A binder at this site must cover exposed hydrophobic side chains on a set of beta strands while accommodating the polar and charged groups among them and in the adjoining loops. Burying a polar group costs it its water, so shape and chemistry have to match together. The target is a DUF4469 domain-containing protein from Bacteroides fragilis. All structures and binding outcomes here are computed predictions, and none has been measured.

Target sequence: MIKEKVTPHIGLVTDLTTGQIDGKITPGGMVLVTGCNIKIENGNKPVCEAIQLSHQNGEVICIDPPFEMNEPHILKFKIPDSLPTGEYTLTIKTRFAGKDKRLLTQEQTLVYMLKLIREE

The starting design is a helical minibinder of 69 residues: NLAIIIARQIAEEIRYVYRNEGSISDETLESLASSLRRFLREDFSEEDYNLGIEEFERVAKEILRELEQ

Co-folded model of the target and the binder:
């Protein structure tokens, strides 16, 4: 039996517009997610719902692929400018196993709290 | 400086790996460094690129010293 040691982890989300690392994010801007084993990987299946933003009001928006960067330690993608401000949950779903040809048997889900704000 | 900020964030992942696995391999350290280099390559000046790499190496060394005591 193979013991799965791969445990994905989000360290921080950085707003590349402002440089802030406190979870405040600019709509329309680029964000960088740093962590471990966060590469979006689902074999031949689509990844169009792998990165989601869920507004506190219940609305869920998927981030459209392709992502600007998609690597074991970095995800880089744009936040749609149309999103309303407020508190969101970022959800990342992946089966990345740390090796290119193997997938985890069960999809892993990561969550991170963000606050979308517009600078005046 | 954004290059320095991100270099620090990537280096901080060493703590998670070490805590979760008890150690960190040279392969994983190189993977972290490679991710940083790819992030910095296209959008940063050569000087900011070098500052980011130097900061990653500095912070990684400090983190490893703390964890290996």
């Amino acid at each position: 039996m193979i013991k799965e040691k791969v445990t994905p982890h989000i360290g921080l989300v950085t707003d590349l517009t402002t440089g802030q690392i406190d979870g405040k994010i600019t709509p329309g801007g680029m964000v960088l997610v740093t962590g471990c084993n966060i590469k979006i990987e689902n074999g031949n299946k689509p990844v169009c719902e792998a990165i989601q933003l869920s507004h506190q009001n219940g609305e869920v928006i998927c981030i459209d692929p392709p992502f600007e960067m998609n690597e074991p330690h970095i995800l880089k993608f744009k936040i749609p400018d149309s999103l309303p401000t407020g508190e969101y949950t970022l959800t990342i779903k992946t089966r990345f196993a740390g090796k290119d040809k193997r997938l985890l048997t069960q999809e892993q889900t990561l969550v991170y709290m963000l606050k979308l704000i517009r600078e005046e | 400086n954004l290059a320095i900020i991100i270099a620090r964030q990537i280096a901080e992942e060493i703590r998670y790996v070490y805590r979760n696995e008890g150690s960190i391999s040279d392969e994983t350290l190189e993977s972290l460094a490679s991710s940083l280099r790819r992030f910095l390559r296209e959008d940063f000046s050569e000087e900011d690129y070098n500052l980011g790499i130097e900061e990653f190496e500095r912070v990684a060394k400090e983190i490893l010293r703390e964890l290996e005591q």

Each trial mutates the parent, the best design so far, and only a variant that improves on it is carried forward. Residues belong to the binder unless assigned to the target.

## Trial 1: positions 5 and 16

The pair p.Ile5Leu + p.Tyr16Asn is disfavored by the calculation. On helix 1, Tyr16 lies against target His9 and Cys36 and hydrogen-bonds to the backbone of target Thr7. Asn16 reaches only the histidine, bonding to it as Glu13 loses its own bond there. The smaller side chain may cover this patch poorly, although Leu5, now against target Gly19, could also contribute.

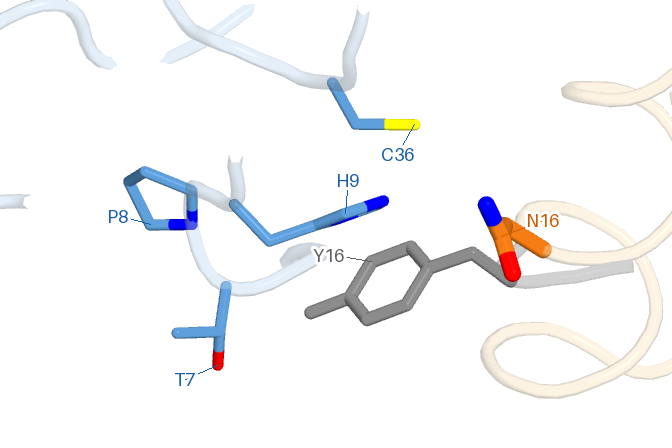
The p.Tyr16Asn site, with the old side chain gray, the new one orange, and target Thr7, His9 and Cys36 blue. Each close-up shows one of several predicted models, with close polar atoms joined by dashes; the discussion ignores those that don't recur across predictions.

## Trial 2: positions 13 and 38

Together, p.Glu13Thr + p.Arg38Met are predicted to be damaging. Thr13 still touches target Cys36 but gives up the hydrogen bond to target His9. On helix 2, neutral Met38 rests against target Glu71 without arginine's salt bridge. Either lost polar interaction could account for the result.

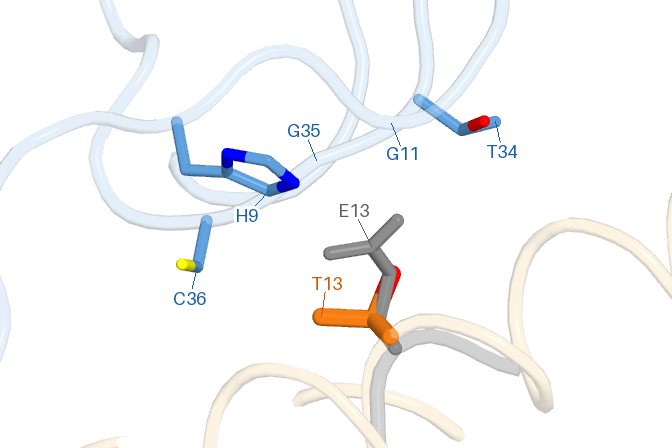
The p.Glu13Thr site beside target His9, Gly35 and Cys36.

## Trial 3: positions 2 and 13

The variant p.Leu2Phe + p.Glu13Asp is strongly disfavored by the calculation. Phe2 keeps contact with target Leu16 and adds target Thr18 and Gly19. Asp13 bonds to the backbone of target Gly35 instead of target His9. Aspartate keeps the charge but is a methylene shorter, so reach may matter, though its effect is not separated from that of Phe2.

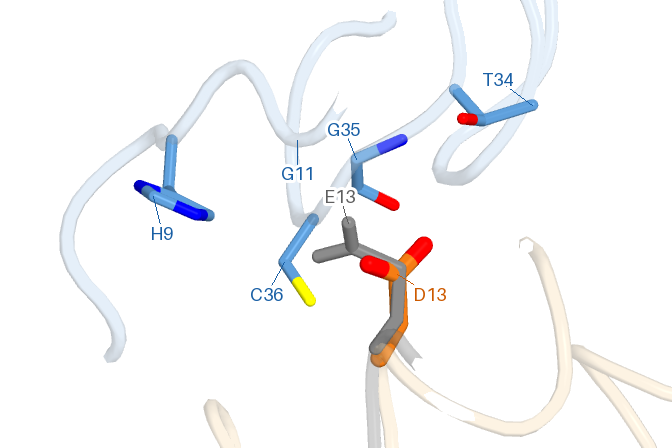
The p.Glu13Asp site beside target His9, Gly35 and Cys36.

## Trial 4: positions 2 and 28

The pair p.Leu2Ile + p.Thr28His is predicted to be tolerated, with essentially no change. Ile2 retains target Leu16 and adds target Gly19, while His28 meets target His73 where threonine had no lasting partner. Extra contact brings no evident benefit, and the parent stays.

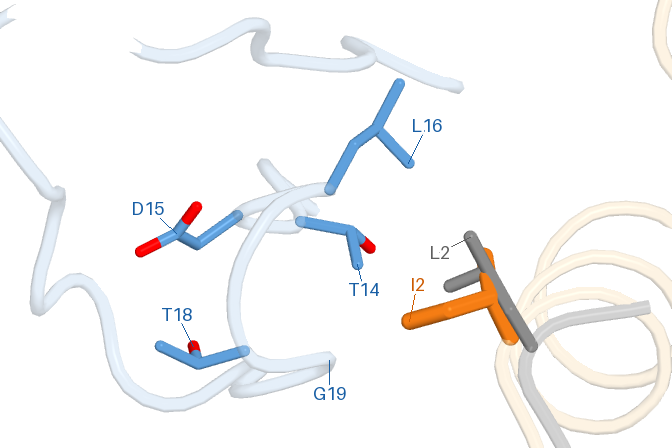
The p.Leu2Ile site near target Leu16 and Gly19.

## Trial 5: positions 38 and 43

Introducing p.Arg38His + p.Asp43Tyr is predicted to be damaging. His38 touches target Met69 and hydrogen-bonds to target Glu71, and Tyr43, in a loop, leans on target Lys76. The former salt bridges to that glutamate and lysine disappear, suggesting that largely neutral contacts do not repay the lost charge pairing.

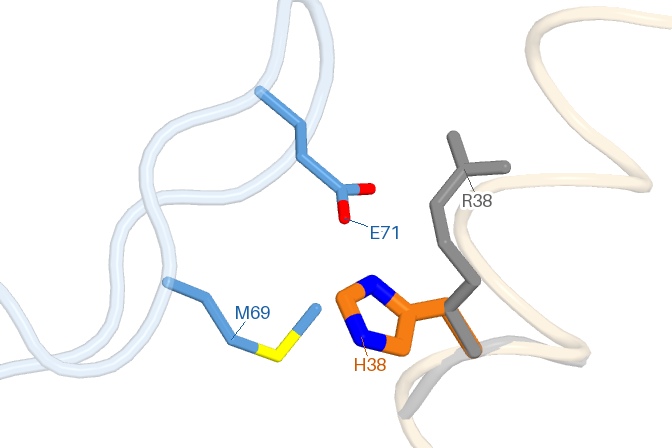
The p.Arg38His site with target Met69 and Glu71.

## Trial 6: positions 16 and 31

The pair p.Tyr16His + p.Ser31Asp is favored by the calculation, and both mutations enter the parent. His16 keeps a ring against target His9 and Cys36 but loses the bond to the backbone of target Thr7. Asp31 gives up serine's bond to target His73 and only grazes that residue and target Lys99. Attraction to the lysine might help, but the contacts do not clearly explain the gain.

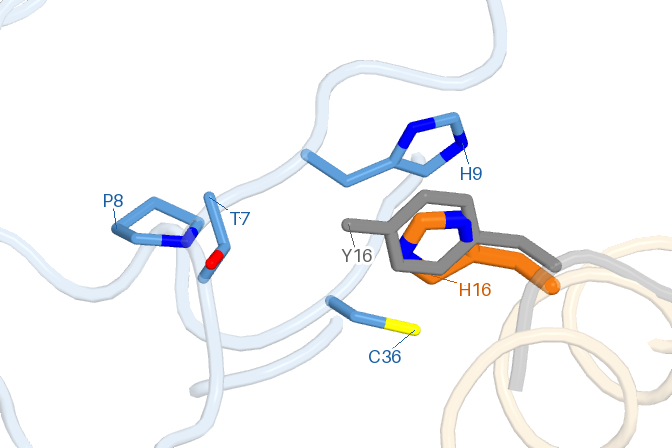
The p.Tyr16His site beside target Thr7, His9 and Cys36.

## Trial 7: positions 6, 9 and 32

The combination p.Ile6Phe + p.Gln9Lys + p.Leu32Tyr is predicted to be severely damaging. In the parent, Ile6 sits on target Thr14 and Leu32, Gln9 on target Leu12, and binder Leu32 on target His73. The variant cannot be placed reliably, so its contacts are unknown. Crowding by the rings or burial of the new charge could be responsible.

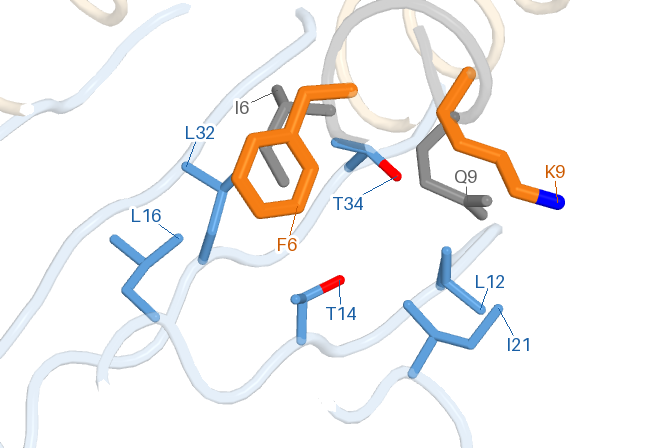
The p.Ile6Phe + p.Gln9Lys sites with target Leu12, Thr14 and Leu32.

## Trial 8: positions 2 and 17

With p.Leu2Phe + p.Val17Ile, the design is disfavored by the calculation. Phe2 extends from target Leu16 along the loop to target Gly19, and Ile17 presses on target Cys36, which valine only brushed. These added contacts leave the decline unexplained, although Phe2 has now appeared in two disfavored variants.

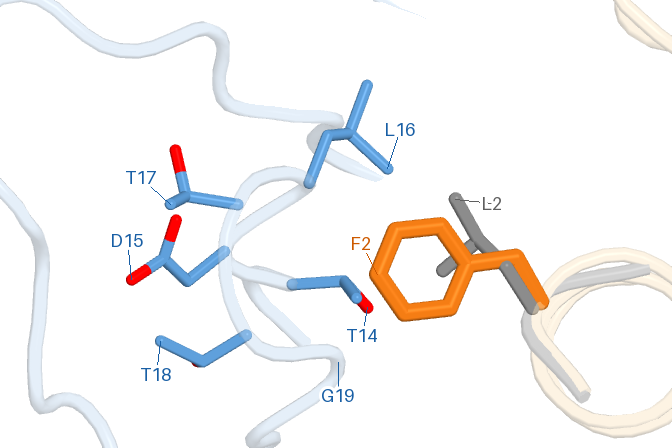
The p.Leu2Phe site along target Leu16, Thr17, Thr18 and Gly19.

## Trial 9: positions 13 and 27

Together, p.Glu13Tyr + p.Glu27Asp are predicted to be damaging. Tyr13 bonds to target Asn37 instead of target His9 and reaches target Pro72 and His73. The binder shifts, separating Leu2 from target Leu16 and His16 from target His9. Asp27 loses only a marginal contact with target Lys99, so the bulky tyrosine seems the likelier cause.

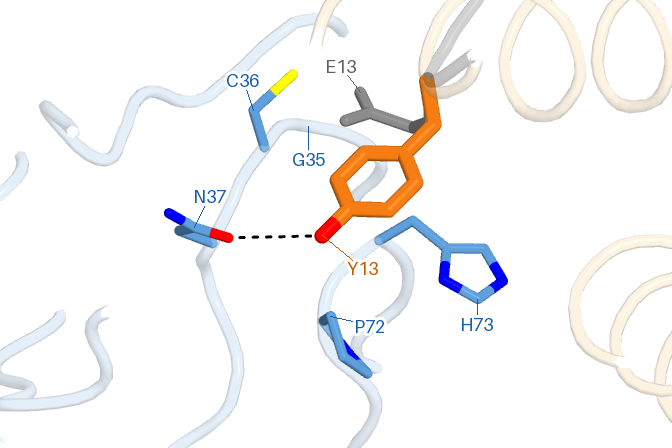
The p.Glu13Tyr site near target Asn37, Pro72 and His73, with the old binder superimposed on the new pose.

## Trial 10: positions 2 and 38

The variant p.Leu2Val + p.Arg38Lys is disfavored by the calculation. The shorter Val2 scarcely reaches target Leu16. Lys38 preserves the salt bridge to target Glu71 but not arginine's close packing, and Ser35 loses its bond to that glutamate. Reduced coverage at either position may be the cost.

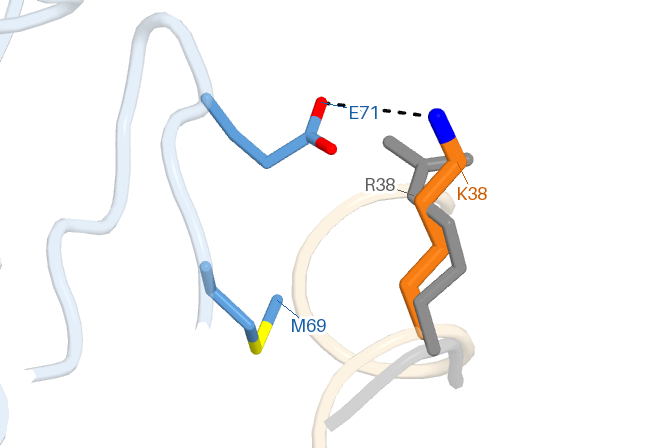
The p.Arg38Lys site with target Met69 and Glu71.

## Trial 11: positions 6, 31 and 32

Introducing p.Ile6Lys + p.Asp31Glu + p.Leu32Ser is predicted to be severely damaging. No dependable bound arrangement emerges. Asp31 made only glancing contacts, whereas Ile6 covered target Thr14 and Leu32, and binder Leu32 covered target His73. Making these hydrophobic positions charged or polar plausibly undermines the interface core.

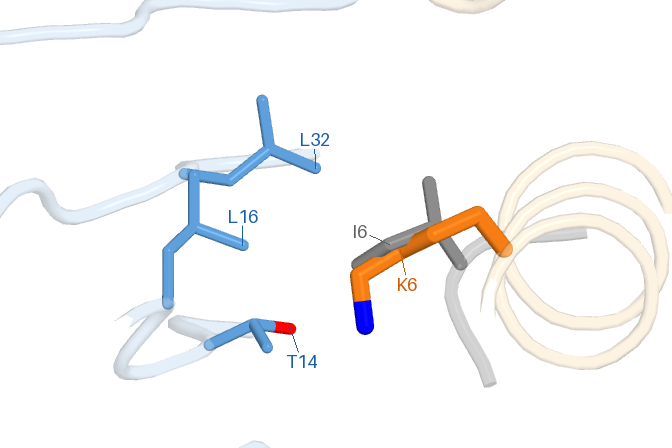
The p.Ile6Lys site with target Thr14, Leu16 and Leu32.

## Trial 12: positions 9 and 38

The pair p.Gln9Leu + p.Arg38Gly is disfavored by the calculation. Leu9 touches target Leu12 as glutamine did, but Gly38 has no side chain to pair with target Glu71, and glycine also tends to destabilize helices. Glu27 now approaches target Asp100, possibly adding repulsion.

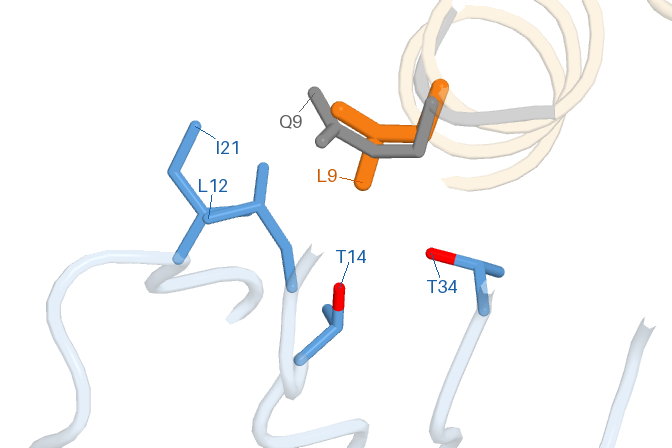
The p.Gln9Leu site near target Leu12, Thr14 and Thr34.

## Trial 13: positions 6 and 13

With p.Ile6Thr + p.Glu13Trp, the design is strongly disfavored by the calculation. Its placement is too uncertain to assign contacts. Threonine offers less hydrophobic surface to target Thr14 and Leu32, and tryptophan may not fit where glutamate met target His9.

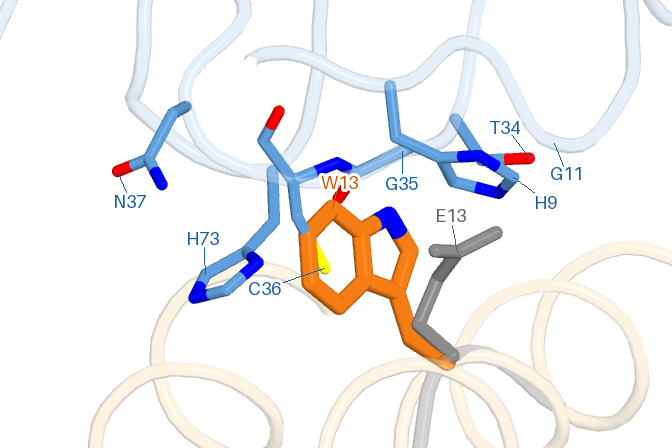
The p.Glu13Trp site near target His9, Gly35 and Cys36, with the variant superimposed on the earlier design's pose.

## Trial 14: positions 20 and 21

Together, p.Asn20Glu + p.Glu21Asn are predicted to be advantageous, and both are carried forward. These helix 1 positions previously made almost no contact. Glu20 now lies against target Val6 and bonds to the side chain and backbone of target Thr7, while Asn21 meets target Glu4 and bonds to the backbone of target Lys5. His16 also bonds to the backbone of target Thr7, and the Ser25 backbone to target Glu4. The gain probably comes from supplying partners to this loop's exposed polar groups.

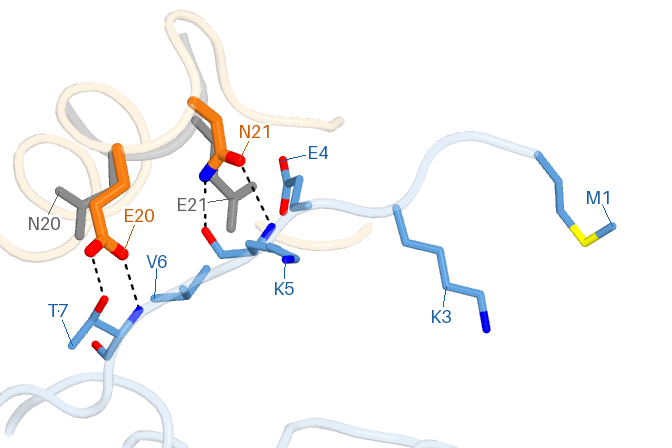
The p.Asn20Glu + p.Glu21Asn sites along target Glu4, Lys5, Val6 and Thr7.

## Trial 15: positions 28 and 39

The pair p.Thr28Lys + p.Phe39Leu is predicted to be damaging. Thr28 bonds to target Glu4 in this parent, whereas Lys28 bonds to target His73 and touches target Ile2. Leu39 keeps target Leu32 and gains target Ile74 but loses target Leu16 and Met69. The phenyl ring may span this broad hydrophobic patch better, though the lost threonine bond could also matter.

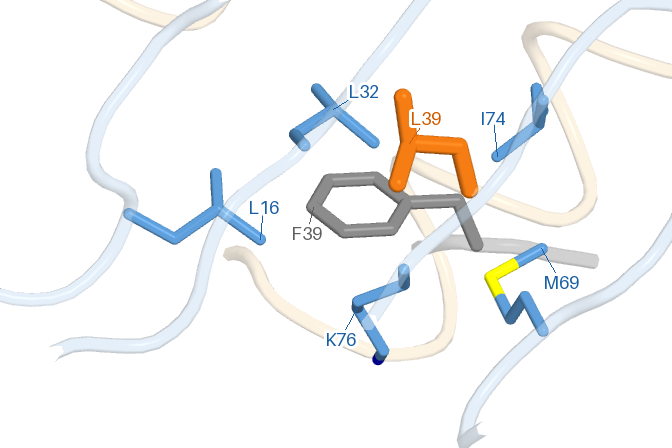
The p.Phe39Leu site among target Leu16, Leu32, Met69 and Ile74.

## Trial 16: positions 32, 35 and 42

The combination p.Leu32Met + p.Ser35Asp + p.Glu42Gln is favored by the calculation and gives the new parent. Met32 stays on target His73. Asp35 retains serine's contact with target Ile74 and adds bonds to the backbone and side chain of target His73. Gln42, unlike the unengaged glutamate, touches target Met69 and bonds to target Lys76, while Gln9 gains bonds to target Thr14 and Thr34. Collectively, these apparently outweigh placing Asp35 near the like-charged target Glu71 and losing the salt bridge from Asp43 to target Lys76.

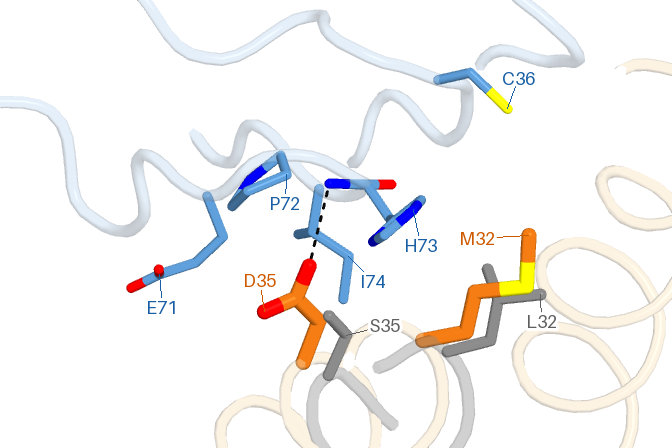
The p.Leu32Met + p.Ser35Asp sites beside target Glu71, His73 and Ile74.

## Trial 17: positions 32 and 36

Introducing p.Met32Val + p.Leu36Ile is predicted to be severely damaging. Val32 still meets target His73, and Ile36, like leucine, only skims target Ile74. Gln9 loses its bond to target Thr34 while Asp43 regains its salt bridge. Such modest changes do not explain so large a decline. Both new residues are beta-branched, which may strain helix 2 or its packing.

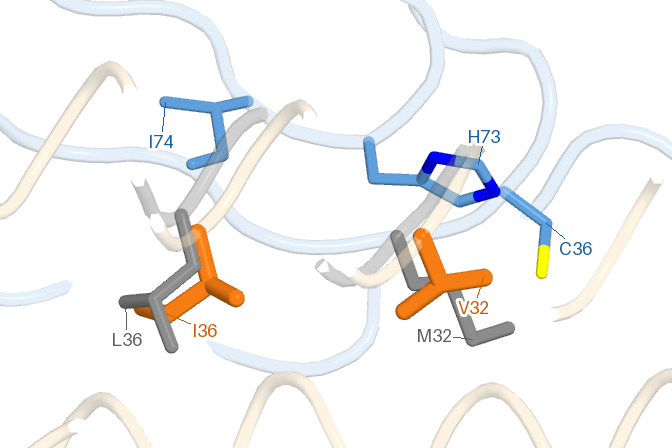
The p.Met32Val + p.Leu36Ile sites near target His73 and Ile74.

## What the predictions favor

The best design comes from trial 16 and is strongly favored over the start by the calculation. It carries p.Tyr16His + p.Asn20Glu + p.Glu21Asn + p.Ser31Asp + p.Leu32Met + p.Ser35Asp + p.Glu42Gln.

Final sequence: NLAIIIARQIAEEIRHVYRENGSISDETLEDMASDLRRFLRQDFSEEDYNLGIEEFERVAKEILRELEQ

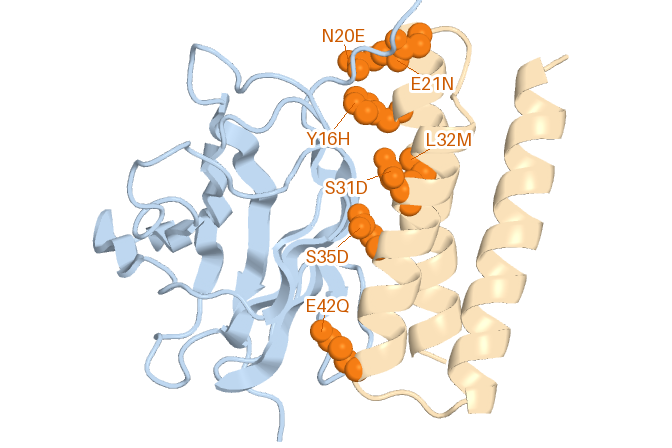
The final complex, with the target pale blue, the binder pale orange, and side chains that differ from the start as orange spheres.

The predictions favor a hydrophobic center, with Ile6, Ile10 and aromatic Phe39 covering the surface around target Leu32 and Ile74. Leucine or isoleucine suits position 2 beside target Leu16, and methionine or leucine suits position 32 against target His73.

Around this center, they favor polar side chains with suitable reach: Glu13 and a ring at position 16 for target His9, Gln9 for target Thr14 and Thr34, and Arg38 for target Glu71. Glu20 and Asn21 engage the target's N-terminal loop, while Asp31, Asp35 and Gln42 pair with target Lys99, His73 and Lys76, respectively.

The predictions argue against polar or aromatic replacements for Ile6, shorter or bulkier ones for Glu13, phenylalanine at position 2, loss of Arg38, and beta-branching at positions 32 and 36 together. Because every trial combines mutations, each single-position preference remains an inference.